# Designing a minibinder for a chagasin domain protein

The target is the proteinase inhibitor I42 chagasin domain-containing protein from the SAR202 cluster.

Target sequence: MRYVLFLILLMAGCSFSQGERVIFNVTCDRFLEDKHLNWSVYLQPEDSLLITLCSNSTTGFQWSEFARINDERVLTQVEHTYTPPQMEIPGAPGKESWVLTPLKKGKSVVSWEYSRPWVGGEKSEWTLTATVVVE

Starting binder: MTITKSASDDDGWTYELEIDIDGDTRTAVPVATDAHGDSNEITKTADGDIVFDFRKFPNPNARPIMRALYREATQ

Structure prediction before any mutation:
């Protein structure tokens, strides 16, 4: 029993290495200037990626709930959240957020599309494409 | 205990480093913000000194600046 406890404590000490939370926050002003963003993103397998994008639901536009992930063996989406504006000003924008988690080392392209979702609505008004390298 | 340090550059970027120290554990949150207000943030927790992975900042100038802010905060 004494030796088992000692070994557990040694293994617990080695487990204090934690992944990083990598966060990108993109404003409405960025998308008004550059409607189509293209990024390179580097992660380690233990990291998580949080993407937060301007989203103004009062305009009828919204981001797709699921990001398009080219290689789901490398990267998976685990969360999507809408955050309303803190001030209730008519026409004020909110934010949409996604949490992505690596599953293994590799590369995957991830795409987001900002659209009016009904038939005949504007599509791809804003886009974000990220080439995610997990290494 | 919480320590905050900041800097800016001539290209309109601002840099902020917040360090929370709880016993032997440090949580550092470097944030780089551009002129549009877009931000890139990393949260890292470690026992003892923190080493940042600069490939995770799109602006390559963030590395020397955040390193200087961390050094200033922990002296």
């Amino acid at each position: 029993m004494r030796y088992v406890l000692f070994l557990i404590l040694l293994m617990a000490g080695c487990s204090f290495s934690q992944g990083e939370r990598v966060i990108f926050n993109v404003t409405c002003d960025r998308f008004l200037e550059d409607k189509h963003l293209n990024w390179s993103v580097y992660l380690q397998p233990e990291d998580s990626l949080l993407i937060t994008l301007c989203s103004n639901s009062t305009t009828g536009f919204q981001w797709s709930e699921f990001a398009r992930i080219n290689d789901e063996r490398v990267l998976t989406q685990v969360e999507h959240t809408y955050t309303p504006p803190q001030m209730e000003i008519p026409g004020a924008p909110g934010k949409e957020s996604w949490v992505l988690t690596p599953l293994k080392k590799g590369k995957s392209v991830v795409s987001w599309e900002y659209s009016r979702p009904w038939v005949g609505g504007e599509k791809s008004e804003w886009t974000l494409t990220a080439t995610v390298v997990v290494e | 205990m919480t320590i905050t340090k900041s800097a800016s550059d001539d290209d309109g970027w601002t840099y902020e480093l917040e360090i929370d120290i709880d016993g032997d554990t440090r949580t550092a949150v470097p944030v780089a913000t551009d002129a549009h207000g877009d931000s890139n943030e990393i949260t890292k927790t470690a026992d003892g000194d923190i080493v940042f992975d600069f490939r995770k900042f799109p602006n390559p100038n963030a590395r020397p600046i955040m390193r200087a802010l961390y050094r200033e905060a922990t002296q």

All structures and binding outcomes here come from computer prediction, not from measurement.

## The pairing strand and the loop beyond it

Q: Round 1 swaps binder N to L at position 40, K to R at 56 and P to G at 58. N40 and P58 rest against target F24, while K56 forms salt bridges to target E20 and D47 and touches V22, Y42 and Q44. Do these swaps disrupt association?

A: Yes, predicted association is severely disrupted. The binder shifts: L40 still meets target F24, but R56 only grazes it and G58 has no lasting contact. Losing the loop's hold may explain this, though no single swap can be blamed.

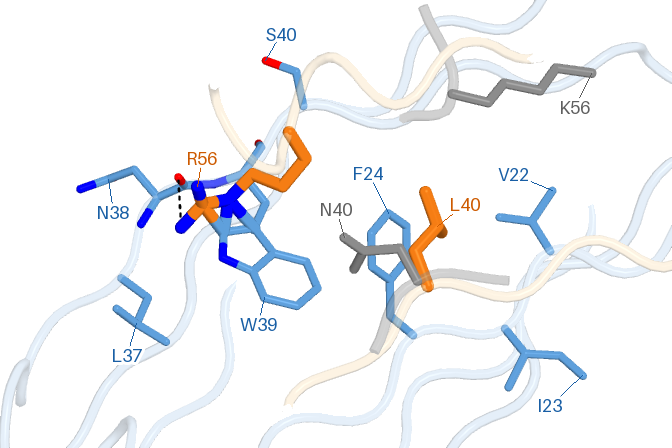
Swaps at 40 and 56 near target V22, F24 and W39, with the old binder overlaid on the new pose; old side chains are gray, new ones orange and target residues blue. In every panel, a dashed line is a polar contact in that particular model; the text goes by what most predictions agree on, which may be fewer bonds.

Q: Round 2 swaps binder E to K at 41, I to R at 42 and D to N at 53. E41 pairs backbones with target I23, I42 leans on target E20, and D53 brushes target E20 and Q44. What is this likely to do to binding?

A: Likely diminish it greatly. K41 keeps the pairing, and R42 gains a salt bridge to target E20 and contact with V22. These contacts do not explain the loss.

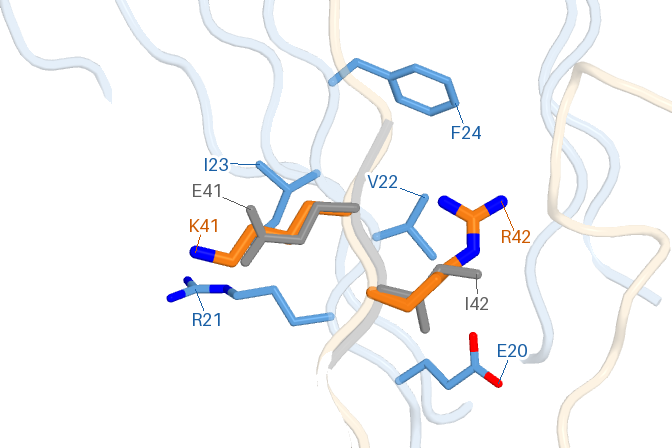
E to K at 41 and I to R at 42, beside target E20, V22 and I23.

Q: Round 3 swaps binder N to Q at 40, a strand position lying against target F24. Is this variant a stronger binder?

A: Yes, it is predicted to be stronger and becomes the running best. Q40 touches the same ring, and its extra methylene may let it settle there more comfortably.

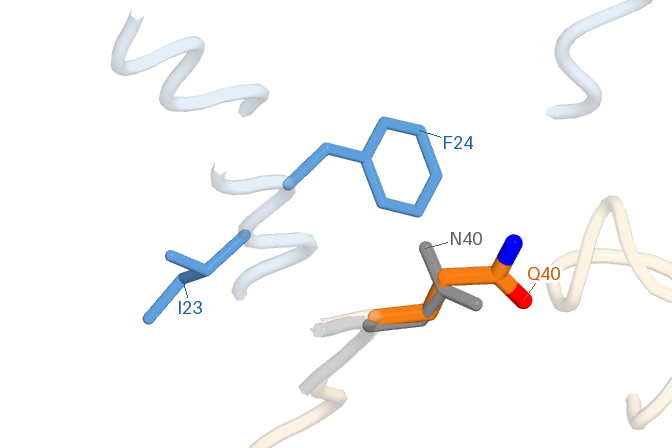
N to Q at 40, beside target I23 and F24.

Q: Round 4 swaps binder E to D at 41, which contacts target I23 through both backbone and side chain. Does this hurt binding?

A: Yes, predicted binding suffers badly, although D41 keeps both contacts. Aspartate generally favors strands less than glutamate, so it may destabilize the paired edge.

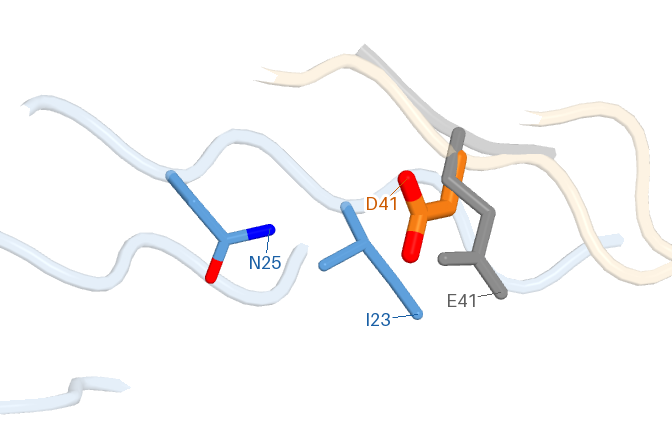
E to D at 41, near target I23 and N25.

## Around target F24 and Y42

Q: Round 5 swaps binder G to S at 37, Q to Y at 40 and P to F at 58. G37 skims target T27, and the other two contact target F24. Does this disrupt association?

A: Yes, predicted association is heavily disrupted, and no reliable pose emerges. Two new rings might crowd target F24, but that is a guess.

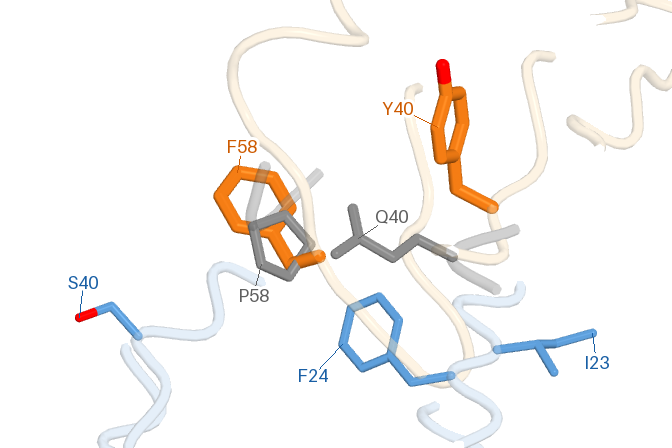
Swaps at 40 and 58 near target F24 and S40, with the variant overlaid on the earlier pose.

Q: Round 6 swaps binder V to T at both 31 and 51, and P to L at 58. V31 has no stable target contact, V51 grazes target E20, and P58 sits on target F24. What is the likely effect on binding?

A: Likely enhancement, and all three swaps enter the running best. L58 reaches both target F24 and W39, while the new threonines add no contacts. Binder T43 gains contact with target R21, though H36 loses a backbone hydrogen bond to target T27. Leucine covering two aromatic residues is a plausible cause, but is not tested alone.

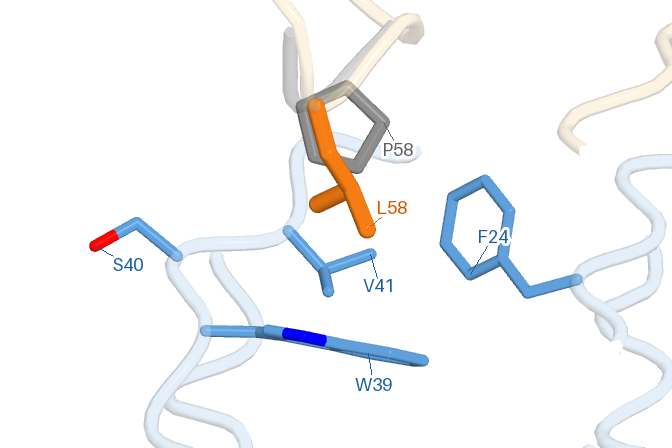
P to L at 58, beside target F24 and W39.

Q: Round 7 swaps binder D to P at 47, which only brushes target F16. Is this variant a stronger binder?

A: No, it is predicted to bind about as well, and the running best stands. P47 makes no persistent contact, suggesting this peripheral position contributes little.

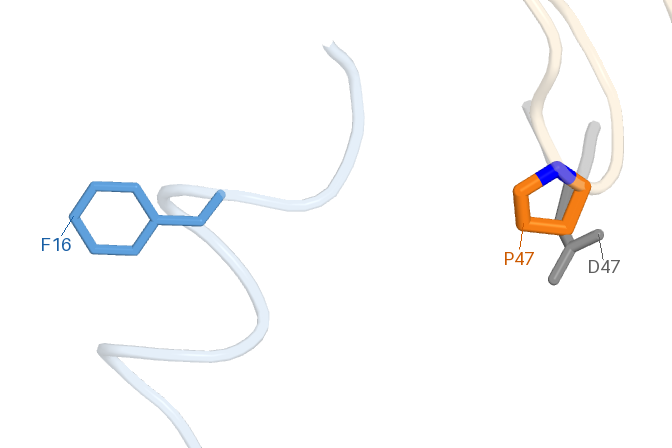
D to P at 47, near target F16.

Q: Round 8 swaps binder D to A at 53, K to V at 56 and L to A at 58. D53 now hydrogen-bonds to target E20 and Y42, K56 forms salt bridges to target E20 and D47, and L58 covers target F24 and W39. Does this hurt binding?

A: Yes, predicted binding falls sharply. A53 loses contact, V56 touches only target V22, and A58 scarcely reaches target F24 and S40. Removing polar and hydrophobic contacts together probably leaves the loop too little grip.

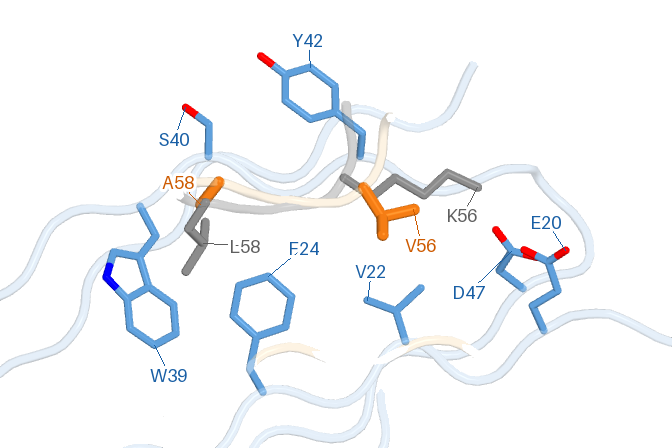
K to V at 56 and L to A at 58, near target E20, V22, F24 and W39.

Q: Round 9 swaps binder R to N at 55, K to G at 56 and L to S at 58. R55 hydrogen-bonds to target Y42, K56 engages target E20, Q44 and D47, and L58 lies on target F24 and W39. Does this disrupt association?

A: Yes, predicted association is greatly weakened, with no trustworthy pose. Small, polar serine seems ill suited to the aromatic patch, but any of the swaps could contribute.

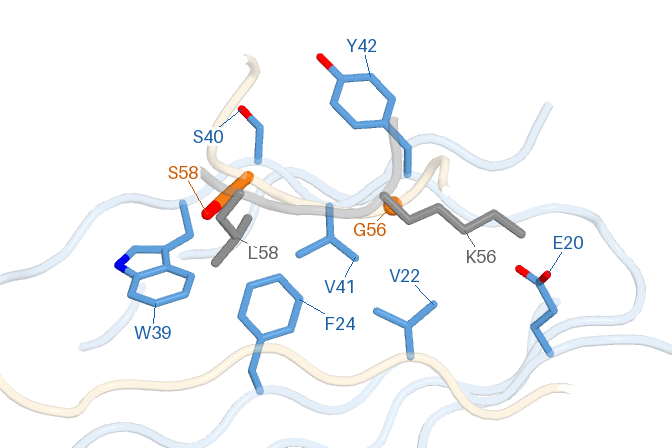
K to G at 56 and L to S at 58, near target E20, F24, W39 and Y42.

## Target I23 and its surroundings

Q: Round 10 swaps binder E to T at 41, D to P at 47 and K to G at 56. E41 pairs with target I23, D47 grazes target F16, and K56 bridges to target E20 and D47. What is this likely to do to binding?

A: Likely enhance it, and all three swaps join the running best. T41 keeps the backbone pairing without the side-chain contact, P47 skims target F16 and S17, and G56 lets go of the target. Binder K44 also loses its salt bridge to target E20, which now has binder D53's like charge nearby. The contacts do not explain the gain, but threonine's preference for strands might.

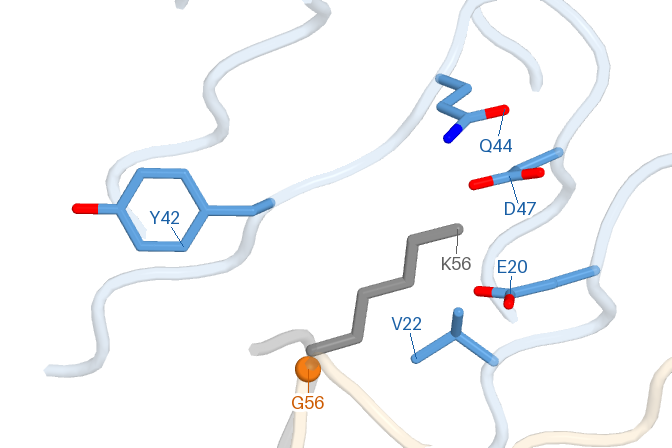
K to G at 56, near target E20, Y42, Q44 and D47.

Q: Round 11 swaps binder T back to E at 41, where the backbone pairs with target I23. Is this variant a stronger binder?

A: No, it is predicted to be weaker, even though E41 regains side-chain contact with target I23. This isolates a benefit from threonine. The order T, then E, then D matches their general strand preferences, suggesting that backbone shape matters here.

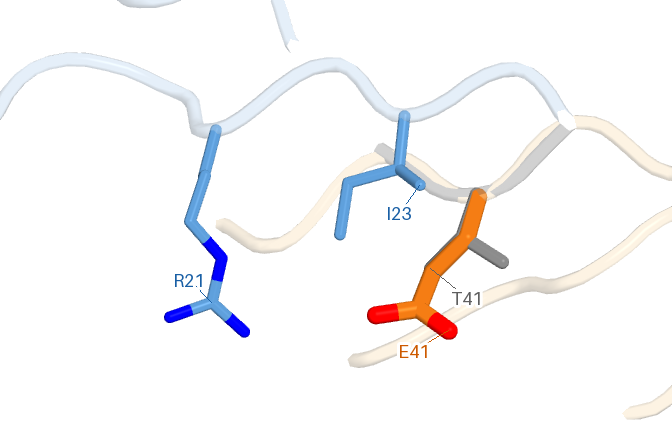
T to E at 41, beside target R21 and I23.

Q: Round 12 swaps binder L to F at 58, the loop position against target F24 and W39. Does this hurt binding?

A: Yes, predicted binding declines. F58 touches the same two residues, while binder D38 stops packing against target T27. A rigid ring may fit this patch less easily than leucine.

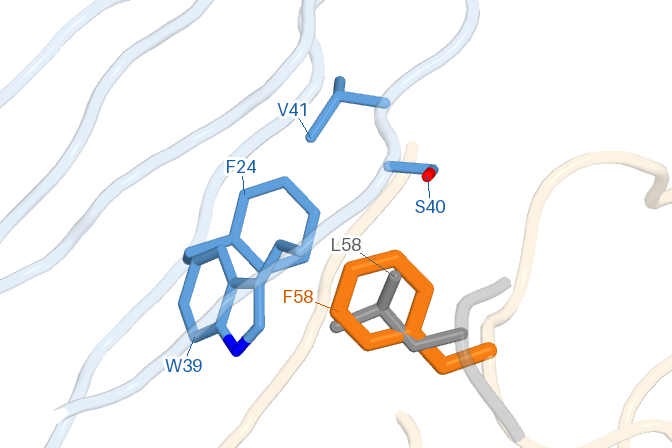
L to F at 58, beside target F24 and W39.

## Near the target's helix

Q: Round 13 swaps binder E to R at 18, H to D at 36 and T to E at 41. E18 has no regular target contact, H36 rests on target D29 and hydrogen-bonds to R30 and E33, and T41 pairs with target I23. Does this disrupt association?

A: Yes, a large disruption is predicted. R18 stays out of contact, and D36 forms a salt bridge to target R30 but sits near the like charge of E33. That repulsion may add to the known cost of binder E41.

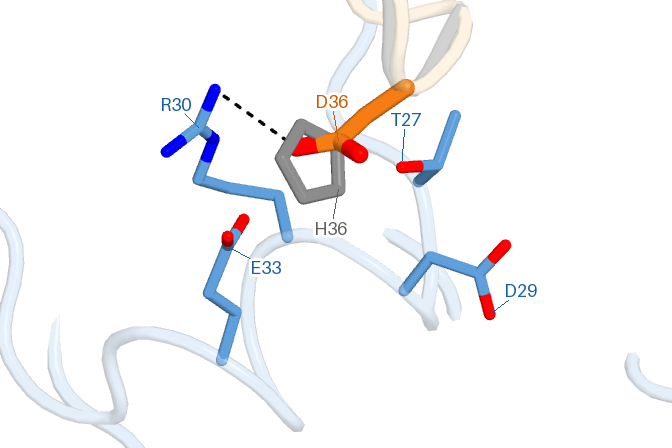
H to D at 36, near target D29, R30 and E33.

Q: Round 14 swaps binder D to H at 38, P to A at 47 and L to I at 58. D38 touches target V26, hydrogen-bonds to T27 and forms a salt bridge with R30. P47 brushes target F16 and S17, and L58 covers target F24 and W39. What is the likely effect on binding?

A: Likely a steep drop, and the pose becomes uncertain. Histidine may be too bulky at 38, or isoleucine the wrong shape at 58; this round cannot separate them.

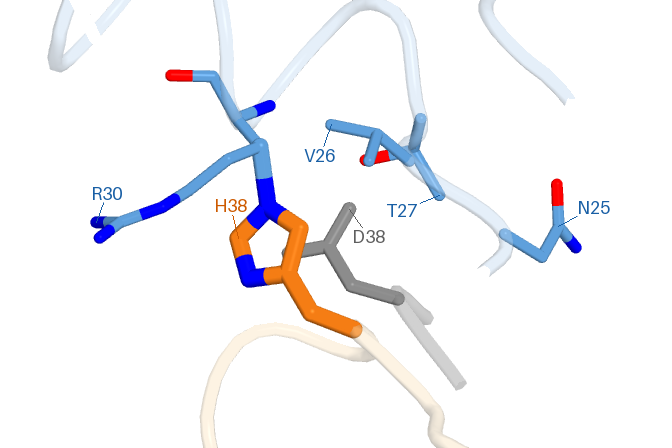
D to H at 38, near target V26, T27 and R30.

## Along the pairing strand

Q: Round 15 swaps binder Q to V at 40, next to target F24. Is this variant a stronger binder?

A: No, it is predicted to be far weaker. V40 still touches target F24, and binder K44 regains its salt bridge to target E20, so the contacts offer no explanation. Perhaps this site prefers glutamine's reach and polar tip to a short hydrophobic branch.

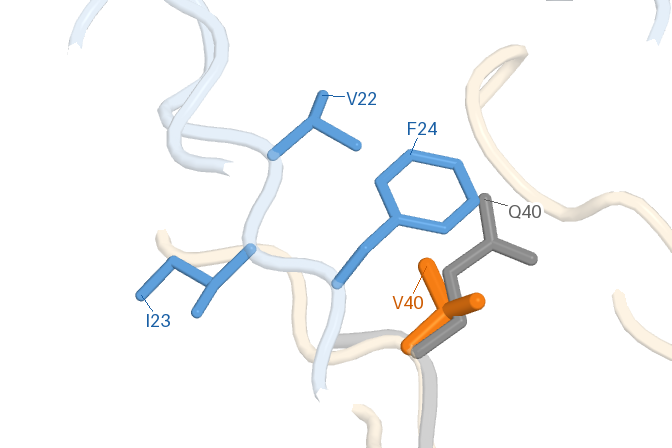
Q to V at 40, beside target F24.

Q: Round 16 swaps binder I to Y at 42, which nestles against target E20 and V22. Does this hurt binding?

A: Yes, predicted binding drops steeply. Y42 on the binder keeps target V22 but loses E20, and a restored salt bridge from binder K44 to target E20 does not compensate. The ring may be too large for this spot.

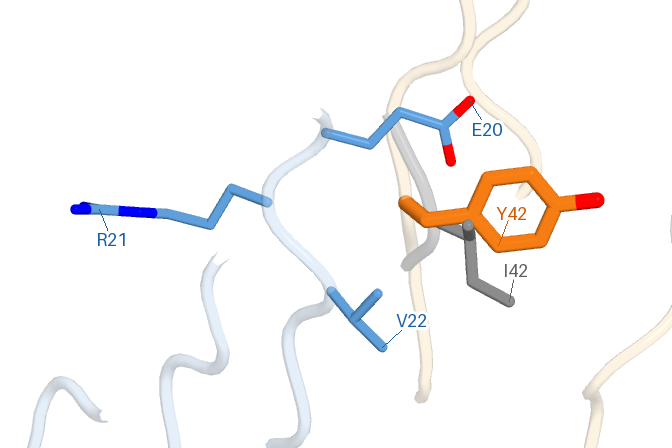
I to Y at 42, near target E20, R21 and V22.

Q: Round 17 swaps binder I to W at 42, again starting from contacts with target E20 and V22. Does this disrupt association?

A: Yes, severely, according to the prediction. W42 touches only target V22, and binder T43 loses its backbone pairing with target R21. Bulk here plausibly pries the strands apart.

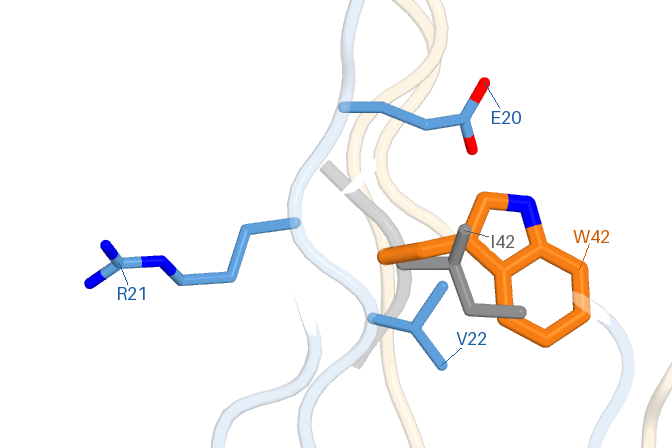
I to W at 42, near target E20, R21 and V22.

Q: Round 18 swaps binder D to A at 38, which contacts target V26, hydrogen-bonds to T27 and forms a salt bridge with R30. What is this likely to do to binding?

A: Likely little, and the running best stands. A38 only rests against target R30, and binder H36 loses its hydrogen bonds to target R30 and E33 while staying in contact. These polar bonds may add little, perhaps because water competes for them.

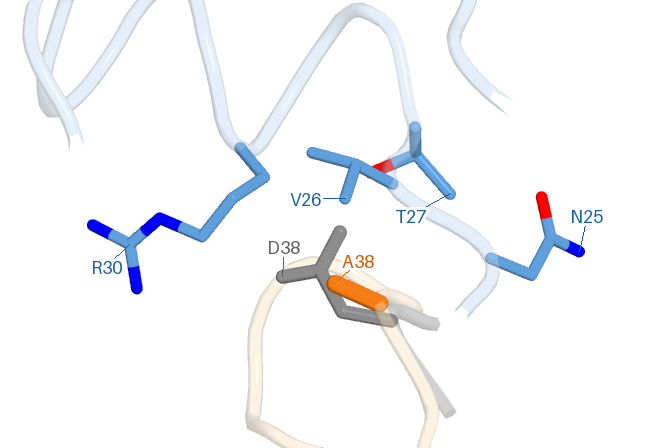
D to A at 38, near target V26, T27 and R30.

## What the target wants

The best design comes from round 10 and is predicted to bind far better than the start, with a confidently modelled interface. It carries T31, Q40, T41, P47, T51, G56 and L58.

Final binder: MTITKSASDDDGWTYELEIDIDGDTRTAVPTATDAHGDSQTITKTAPGDITFDFRGFLNPNARPIMRALYREATQ

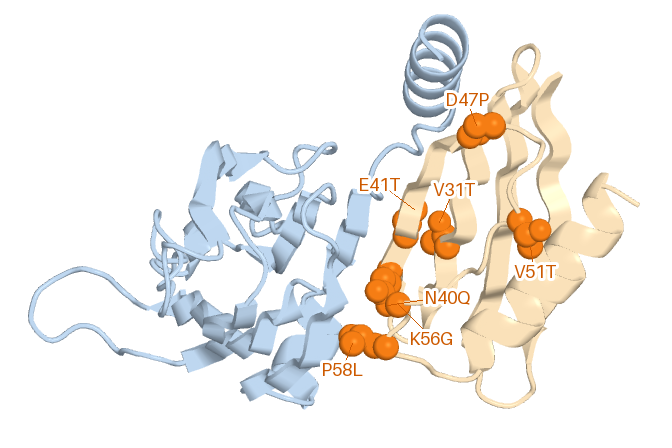
The final complex, with the target pale blue, the binder pale orange and side chains that differ from the start as orange spheres.

The predictions favor a binder strand whose positions 39, 41 and 43 pair backbones with target N25, I23 and R21. Along it, they favor glutamine at 40 against target F24, strand-forming threonine at 41, and compact isoleucine at 42 against target E20 and V22. In the following loop, they favor leucine at 58, a medium-sized hydrophobic side chain spanning target F24 and W39.

Salt bridges appear less decisive. Binder D34, H36 and D38 meet target R30, yet alanine serves about as well at 38, and the best design does without K56.

The predictions argue against valine at 40, acidic residues at 41, large rings at 42 and phenylalanine at 58. Aspartate at 36 and very small residues at 58 also look risky, though they appear only alongside other swaps.